A helical minibinder for a Streptomyces DUF6461 protein

A tryptophan in a surface loop marks the binding site on the target, a DUF6461 domain-containing protein from Streptomyces. Around it lie aliphatic side chains, several glycines, a tyrosine and a few charged groups. Every structure here is modelled, and each effect on binding comes from a calculation rather than an experiment.

Target sequence: MNASLPEPDITPERAVLWMGLPSFCLSYVRDVSPAELLLRLGAPATAFESLTLDASDSLVDYENPGSLMRFGVLGRWSFCFETWGIVAGSNWGLTRMSSGTEALSYLSGGDGMDIVQSWQDAQPVELFEPGSFGSLRAHHDHPLWDAAHSHRNTLPDPAQSGAARESSLKAIHDRVQAHITPELITQALPSVWLPETSAMRRNGANPLPLVAPQPSPRTLGAFLGSLQPPSDSGPNSAP

Starting binder, 80 residues: MEEYFKFMNEEQKELFKEFVKAIKKVLDKADDDTSPTWVLFSLLRVRKFFLKKLEDSDNYEKLVEIFTAYTFEQFDLYKK

Predicted structure:
Amino acid sequence: MNASLPEPDITPERAVLWMGLPSFCLSYVRDVSPAELLLRLGAPATAFESLTLDASDSLVDYENPGSLMRFGVLGRWSFCFETWGIVAGSNWGLTRMSSGTEALSYLSGGDGMDIVQSWQDAQPVELFEPGSFGSLRAHHDHPLWDAAHSHRNTLPDPAQSGAARESSLKAIHDRVQAHITPELITQALPSVWLPETSAMRRNGANPLPLVAPQPSPRTLGAFLGSLQPPSDSGPNSAP
Amino acid sequence: MEEYFKFMNEEQKELFKEFVKAIKKVLDKADDDTSPTWVLFSLLRVRKFFLKKLEDSDNYEKLVEIFTAYTFEQFDLYKK
């Protein structure tokens, strides 16, 4: 069993928010080693042996797209962190990662476009956008959503920017029964480059819709807080 | 496009033109079987790449706004 990291003055989930990453995908797979994950994903032997988050971020090229996947272990779970890739947020990736087991995925596209997914034995179980009740599908149980919603209501300011992300990560980490921190994610980790293929991009038979854009429309200037400070008056409003 | 260029120097204009071409490449590869989520995040990856090249610009925050607006406008058109 991986030992718990020291308890920080702030929650691990809140600390991840403060890393300021424009996008990332954080995933967990139960009872599958990093080596087995690589086999499932068809990863080539081309790899960087050990990369920090910063070093990995500098290597991405959109003309030769792929995912620089950084791996670690927390107890029974392997985790993978991608700053430029979305493999573990895709049907292709999650089907392969979750075969015979459970996989959990937090994909952040930046700018409030986050997706939580839970998969079991190559089948999607749950998918939602943090903080967006409208992203829930009728006639489904939503156990991660319910846990995240409960966590959010325990925060000092449930309406604060980032609360939905914090509470959703907390729900995932409670299921994993581990505390992940920015230090664990930023340190040098075993790393592999997985080139993107056309098969990875295909939706196939998708029993659950991916992110629906209906929670908040996007327009010029309405999306960014960089030229307009975020407002505290609209807790569930994206830009 | 002329609307965006008035906020840019020549180097920034050239990078924006390359960005537009890269966005088009992503959308041109998409077909009926392509995951909309994969399309969106591929577009966001292109945006991230080009904005990183511009991170030291005096008007960086304005460039973020422009590149982001273009990205989502193109995705919204694709979704239809």

The binder engages mainly through its third helix, where Arg45, Lys48 and Phe49 meet that tryptophan, target Trp84, while binder Trp38 and Phe41 rest against target Ile86. All substitutions are in the binder. Each design is made from, and compared with, the template, meaning the best design so far.

1. Upon p.Ala22Leu/p.Thr37Ser/p.Val46Ala, the complex is predicted to form far less readily. In the template, Ala22 of helix 2 and Val46 of helix 3 touch target Tyr62, while binder Thr37 touches target Leu210. The new design cannot be placed reliably on the target, so neither a contact nor a single substitution can be blamed. The starting binder remains the template.

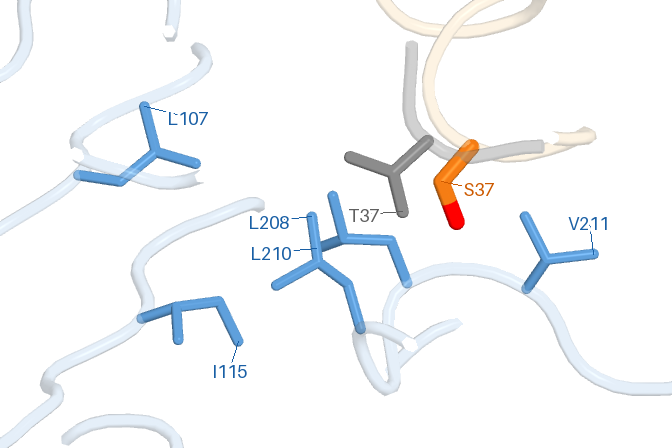
The p.Thr37Ser site, with the old side chain gray, the new one orange, and target residues including Leu107, Ile115 and Leu210 blue. Here and below, any dashes link polar atoms that lie close in one sampled model; the text goes by what most predictions agree on, which may be fewer bonds.

2. Following p.Thr37Leu/p.Leu77Lys, the binder is predicted to bind more strongly. It shifts, and position 37 trades target Leu210 for the strand residues Leu107 and Ile115, plausible partners for a longer, wholly nonpolar side chain. Binder position 77, in helix 4, has no lasting contact in either form, although its contribution is not tested separately. Both substitutions enter the template.

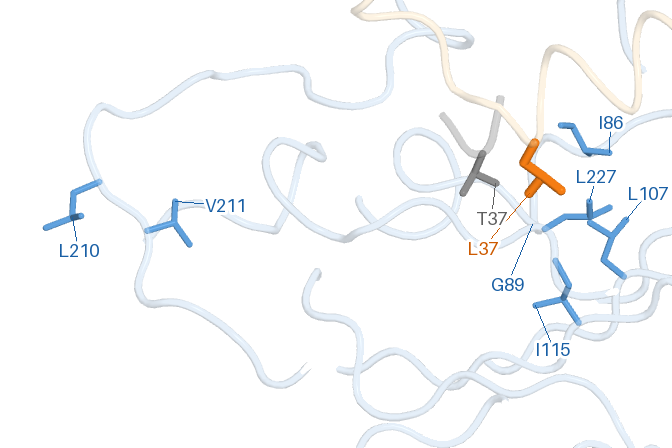
The p.Thr37Leu site with target Ile86, Leu107, Ile115 and Leu210.

3. The combination p.Leu37Thr/p.Trp38Tyr/p.Leu44Met is expected to weaken the complex. Threonine reaches target Ile86 in place of Leu107 and Ile115. Tyrosine keeps most of the tryptophan's neighbours but loses target Val87 and the hydrogen bond to Glu196, while binder position 44 only grazes the surface either way. The losses at either of the first two positions could be responsible, and the template stands.

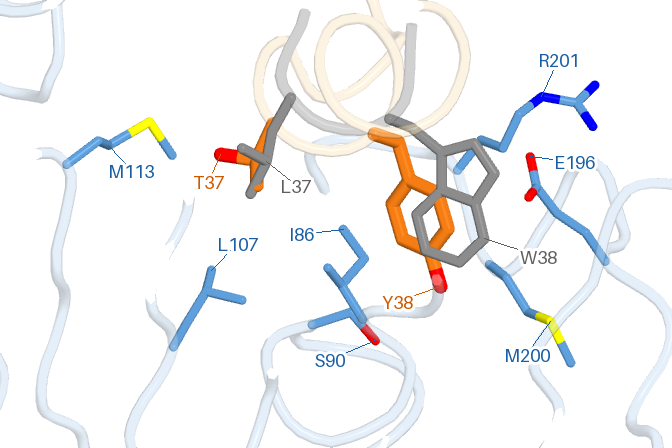
The p.Leu37Thr/p.Trp38Tyr sites with target Ile86, Leu107, Glu196 and Met200.

4. For p.Phe41Gln, the prediction is a probable impairment of binding. The helix 3 phenylalanine lies against target Ile86, Leu107 and Gly109, whereas glutamine retains only Ile86. A flexible polar amide is presumably a poor cover for this nonpolar patch. The template keeps Phe41.

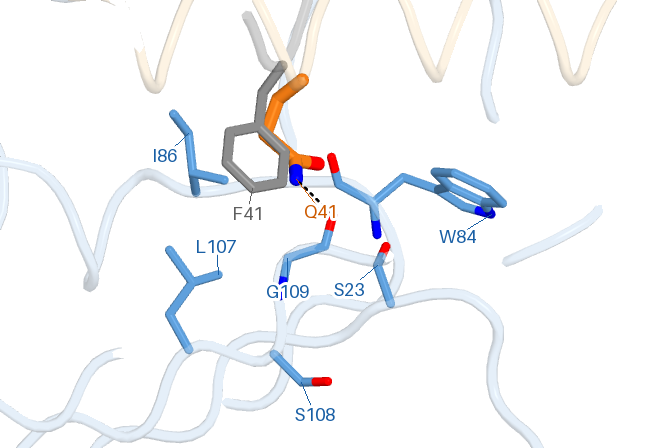
The p.Phe41Gln site with target Trp84, Ile86, Leu107 and Gly109.

5. Upon p.Glu11Asp/p.Phe49Gly/p.Asp76Lys, the modelled complex forms more readily. Without its ring, position 49 merely brushes target Tyr62, and binder Ala22 also slips from that tyrosine. Binder positions 11 and 76 have no persistent partners before or after. These contacts do not explain the gain, although removing the ring may let the helix settle differently. All three substitutions are carried forward.

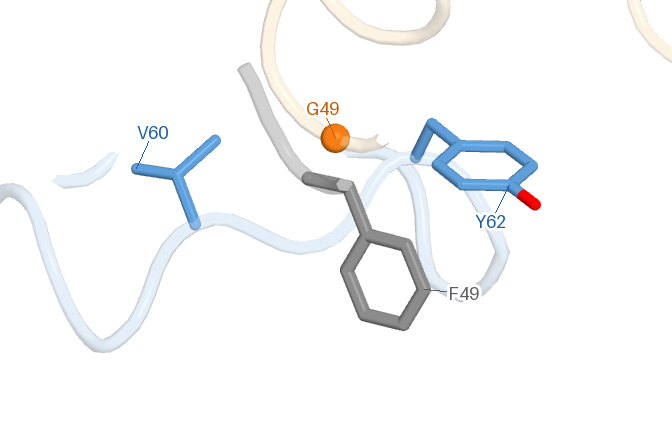
The p.Phe49Gly site with target Val60 and Tyr62.

6. Following p.Ser35Asp, predicted binding is about as strong as before. This loop residue hydrogen-bonds to target Arg201 backbone to backbone, which probably explains its tolerance of a new side chain. The binder shifts and sheds some contacts, including the salt bridge from its Asp33 to target Arg202, at no evident net cost. The template retains serine.

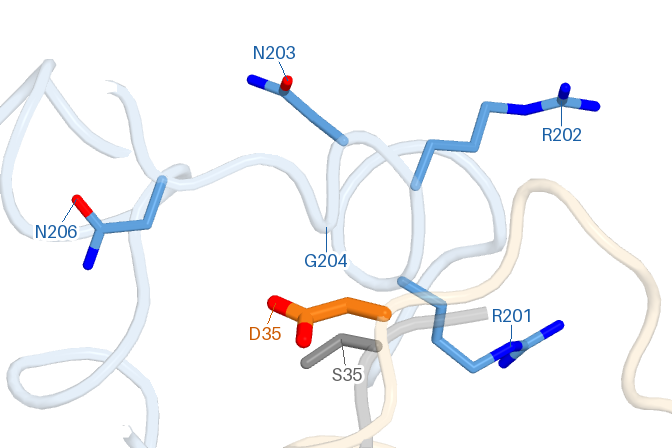
The p.Ser35Asp site with target Arg201, Arg202 and Asn203.

7. The substitution p.Leu37Phe is expected to weaken the complex. Leucine in the current template touches target Ile115 and Leu210; the ring reaches Gly89, Ser90, Leu107 and Ile115. Elsewhere, however, binder Asp33, Leu44 and Arg45 lose target Arg202, Trp84 and Val60, respectively. Accommodating this ring may cost more than the local packing returns, and leucine stays.

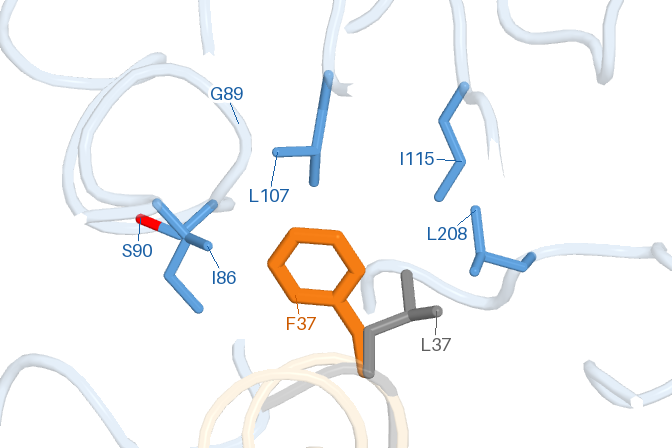
The p.Leu37Phe site, with the old binder overlaid on the new pose, beside target Gly89, Ser90, Leu107 and Ile115.

8. For p.Arg45Asn, the calculation indicates a probable impairment. From helix 3, arginine lies along target Val60, Tyr62 and Trp84, hydrogen-bonds to the Trp84 backbone and forms a salt bridge with Glu196. Asparagine preserves only the Trp84 interactions, and binder Lys48 moves from target Asp57 and Val60 to Pro22 and Ser23. Arginine's reach and charge both seem useful, and it is retained.

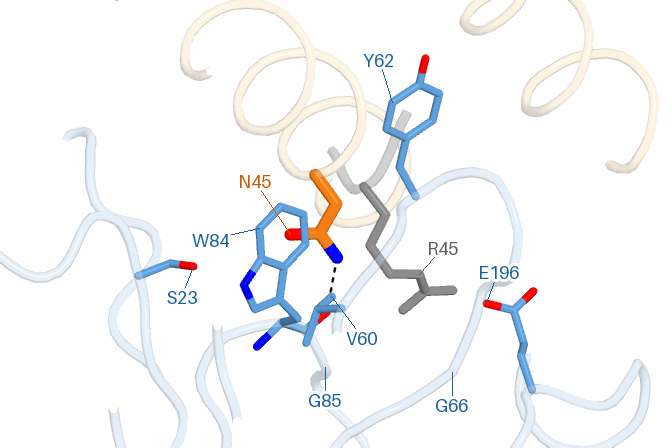
The p.Arg45Asn site with target Val60, Tyr62, Trp84 and Glu196.

9. Upon p.Leu37Trp/p.Glu65Tyr, the complex is predicted to form about as readily. Tryptophan keeps target Ile115, gives up Leu210 and adds Leu107, Met113, Asp114 and Pro215. In helix 4, the tyrosine finds target Leu227 where glutamate had no regular partner. The wider contact brings no net benefit, though opposing effects of the two substitutions cannot be excluded. Neither is adopted.

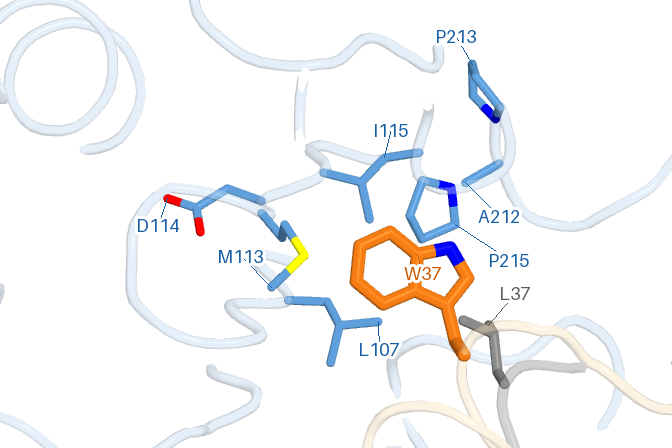
The p.Leu37Trp site with target Leu107, Met113, Ile115 and Pro215.

10. Following p.Ala22Arg, the binder is predicted to bind far more weakly. Alanine scarcely reaches target Tyr62, whereas arginine forms a salt bridge with Glu63. In the accompanying shift, binder Phe41 loses target Leu107, and binder Arg45 gains target Pro65 but loses Val60 and its bond to the Trp84 backbone. The peripheral ion pair appears to come at the expense of central contacts. Alanine stays.

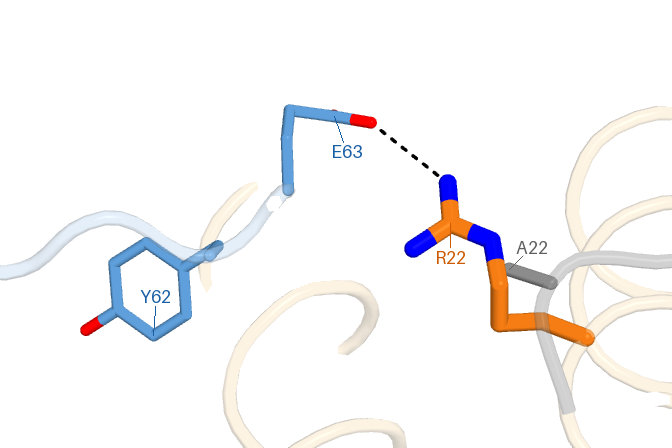
The p.Ala22Arg site with target Tyr62 and Glu63.

11. The substitution p.Trp38Phe is expected to strengthen the complex. The smaller ring keeps target Ile86, Glu196 and Arg201 and adds Ser90 and Met200, while binder Phe72 gains target Gly110. A compact ring without a polar group may sit more snugly between the target's loop and helix. Phe38 joins the template.

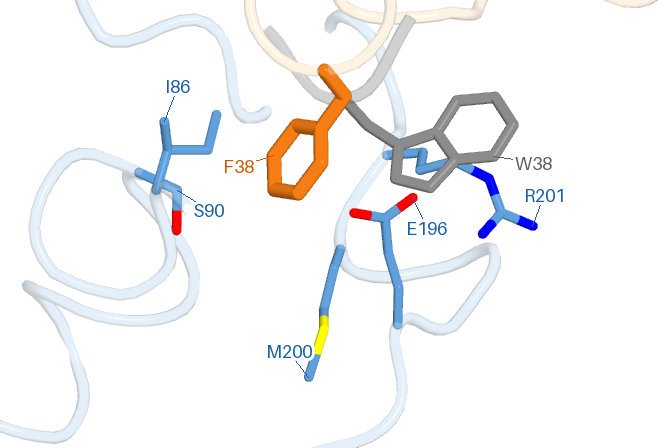
The p.Trp38Phe site with target Ile86, Ser90, Glu196, Met200 and Arg201.

12. For p.Phe41Leu, a large impairment of binding is the probable result in the model. Leucine still meets target Trp84, Gly85 and Ile86, but misses Ser23, Leu107 and Gly109, which the ring also covers. Together with design 4, this suggests that nonpolar character alone is insufficient and that the patch needs a broad, flat side chain. The template is unchanged.

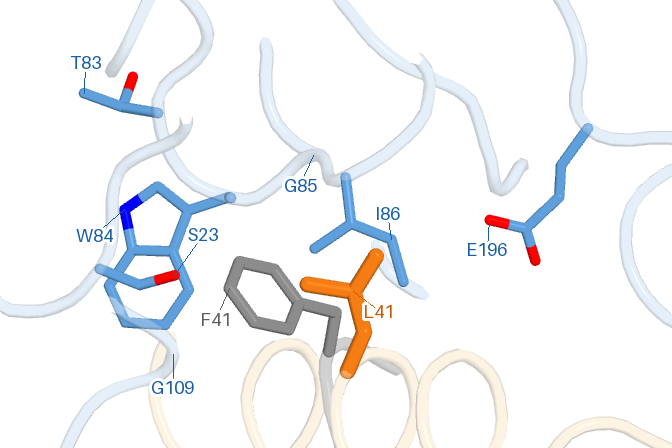
The p.Phe41Leu site with target Ser23, Trp84, Ile86 and Gly109.

13. Upon p.Phe72His, the modelled complex forms less readily. The helix 4 phenylalanine rests on target Gly110, Asp111 and Met113. Histidine gains a hydrogen bond to Asp111 but leaves the other two, and a bond that must compete with water may not repay the lost packing. The template keeps Phe72.

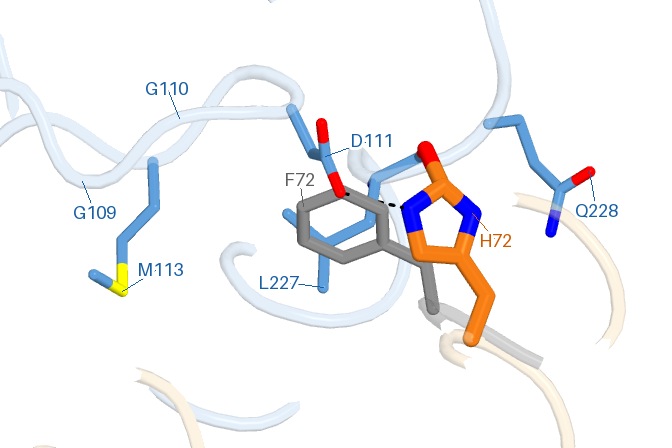
The p.Phe72His site with target Gly110, Asp111 and Met113.

14. Following p.Lys48Pro, predicted binding is far weaker. Lysine lies against target Val60 and Trp84 and holds Asp57 by both a salt bridge and a hydrogen bond to its backbone. The proline design yields no dependable arrangement of the complex. Proline removes the charge and probably distorts helix 3, two effects that cannot be separated here. Lysine is retained.

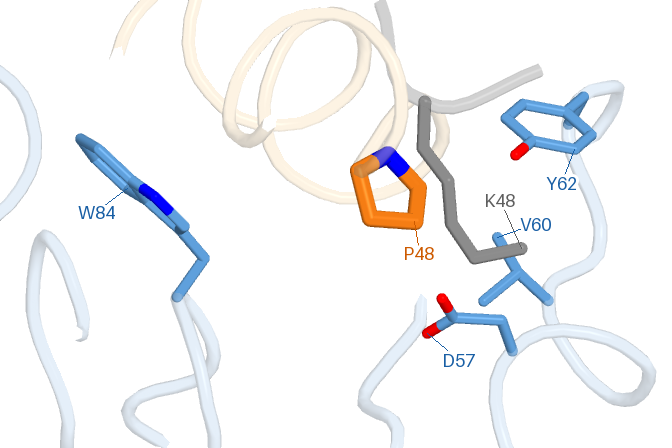
The p.Lys48Pro site with target Asp57, Val60, Tyr62 and Trp84.

15. The substitution p.Asp33Arg is expected to strengthen the complex. This loop position keeps its backbone hydrogen bond to target Asn203, but now brings a positive charge near target Arg202, so the local contacts do not account for the gain. The shifted binder adds a hydrogen bond from its Lys48 to the backbone of target Val60, which may contribute. Arg33 enters the template.

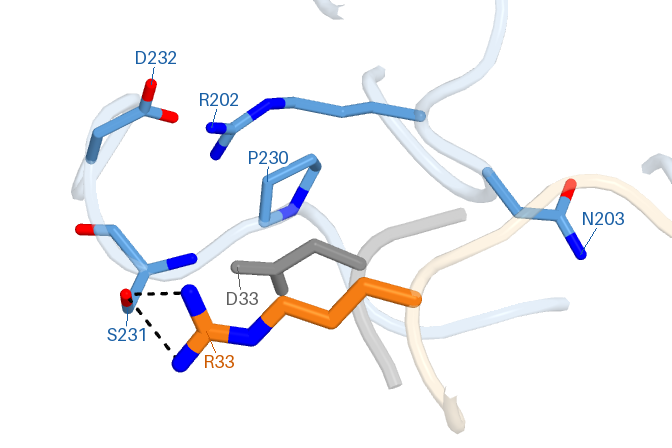
The p.Asp33Arg site with target Arg202, Asn203 and Asp232.

16. For p.Phe38Tyr, the prediction is a probable impairment, and a large one. Both rings contact target Ile86, Ser90, Glu196, Met200 and Arg201, yet binder Leu37, Leu40 and Lys48 lose their packing against target Ile115, Gly109 and Asp57, respectively. The added hydroxyl may fit only by displacing the helix, a reading compatible with design 3. Phenylalanine stays.

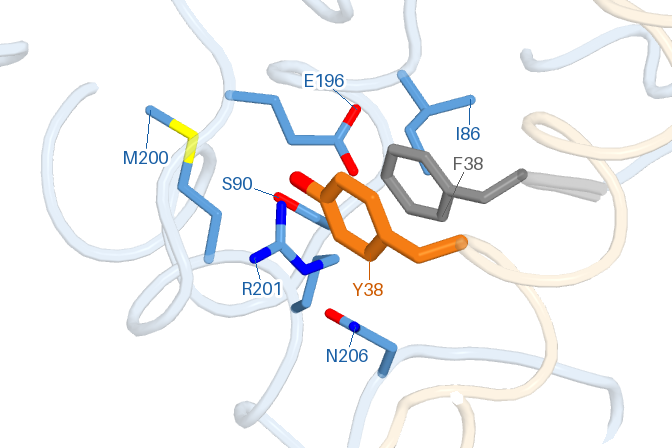
The p.Phe38Tyr site with target Ile86, Ser90, Glu196, Met200 and Arg201.

17. Upon p.Gly49Lys, the complex is predicted to form far less readily. Lysine leans on target Tyr62, which glycine only skims, but neighbouring binder Lys48 loses its packing with target Asp57 and Val60 and its bond to the Val60 backbone. Bulk here may hinder the seating of the helix, as design 5 also suggests. Glycine is kept.

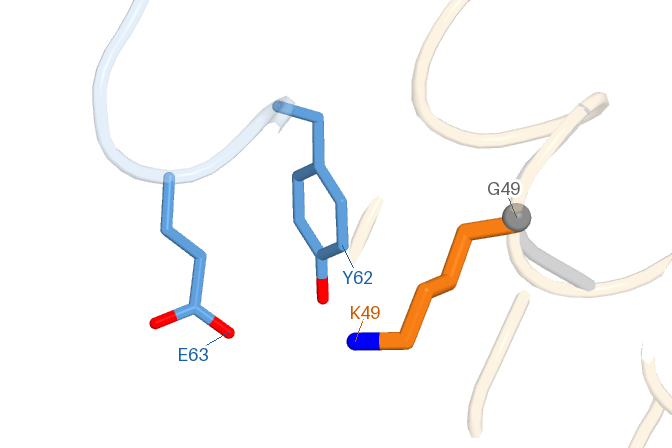
The p.Gly49Lys site, with the old binder overlaid on the new pose, beside target Tyr62 and Glu63.

The best overall is design 15, which carries p.Glu11Asp/p.Asp33Arg/p.Thr37Leu/p.Trp38Phe/p.Phe49Gly/p.Asp76Lys/p.Leu77Lys. It is predicted to bind far better than the starting binder, and its interface is modelled with confidence.

Final sequence: MEEYFKFMNEDQKELFKEFVKAIKKVLDKADDRTSPLFVLFSLLRVRKGFLKKLEDSDNYEKLVEIFTAYTFEQFKKYKK

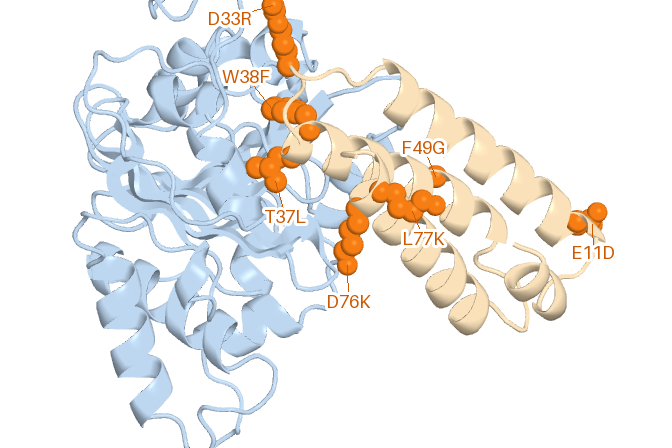
The whole final complex, with the target pale blue, the binder pale orange and side chains that differ from the start shown as orange spheres.

The predictions favor a binder whose third helix combines aromatic packing with long, positively charged side chains. Phenylalanine is preferred at position 38, against target Ile86 and Met200, and at 41, across target Trp84, Leu107 and Gly109. Binder Arg45 and Lys48 both lie against target Trp84 and pair with target Glu196 and Asp57, respectively. From helix 4, Phe72 covers target Gly110, Asp111 and Met113.

In support, binder loop positions 33 and 35 supply backbone hydrogen bonds to target Asn203 and Arg201, with arginine favored over aspartate at 33 for reasons that remain unclear. Leucine at 37 and glycine at 49 are also favored, although each arrives alongside other substitutions.

The predictions argue against tyrosine at 38, smaller nonaromatic residues at 41, a short neutral residue at 45, proline at 48, histidine at 72 and long basic side chains at 22 or 49. A new contact at the edge appears to be a poor bargain when it draws the central helix away from its partners.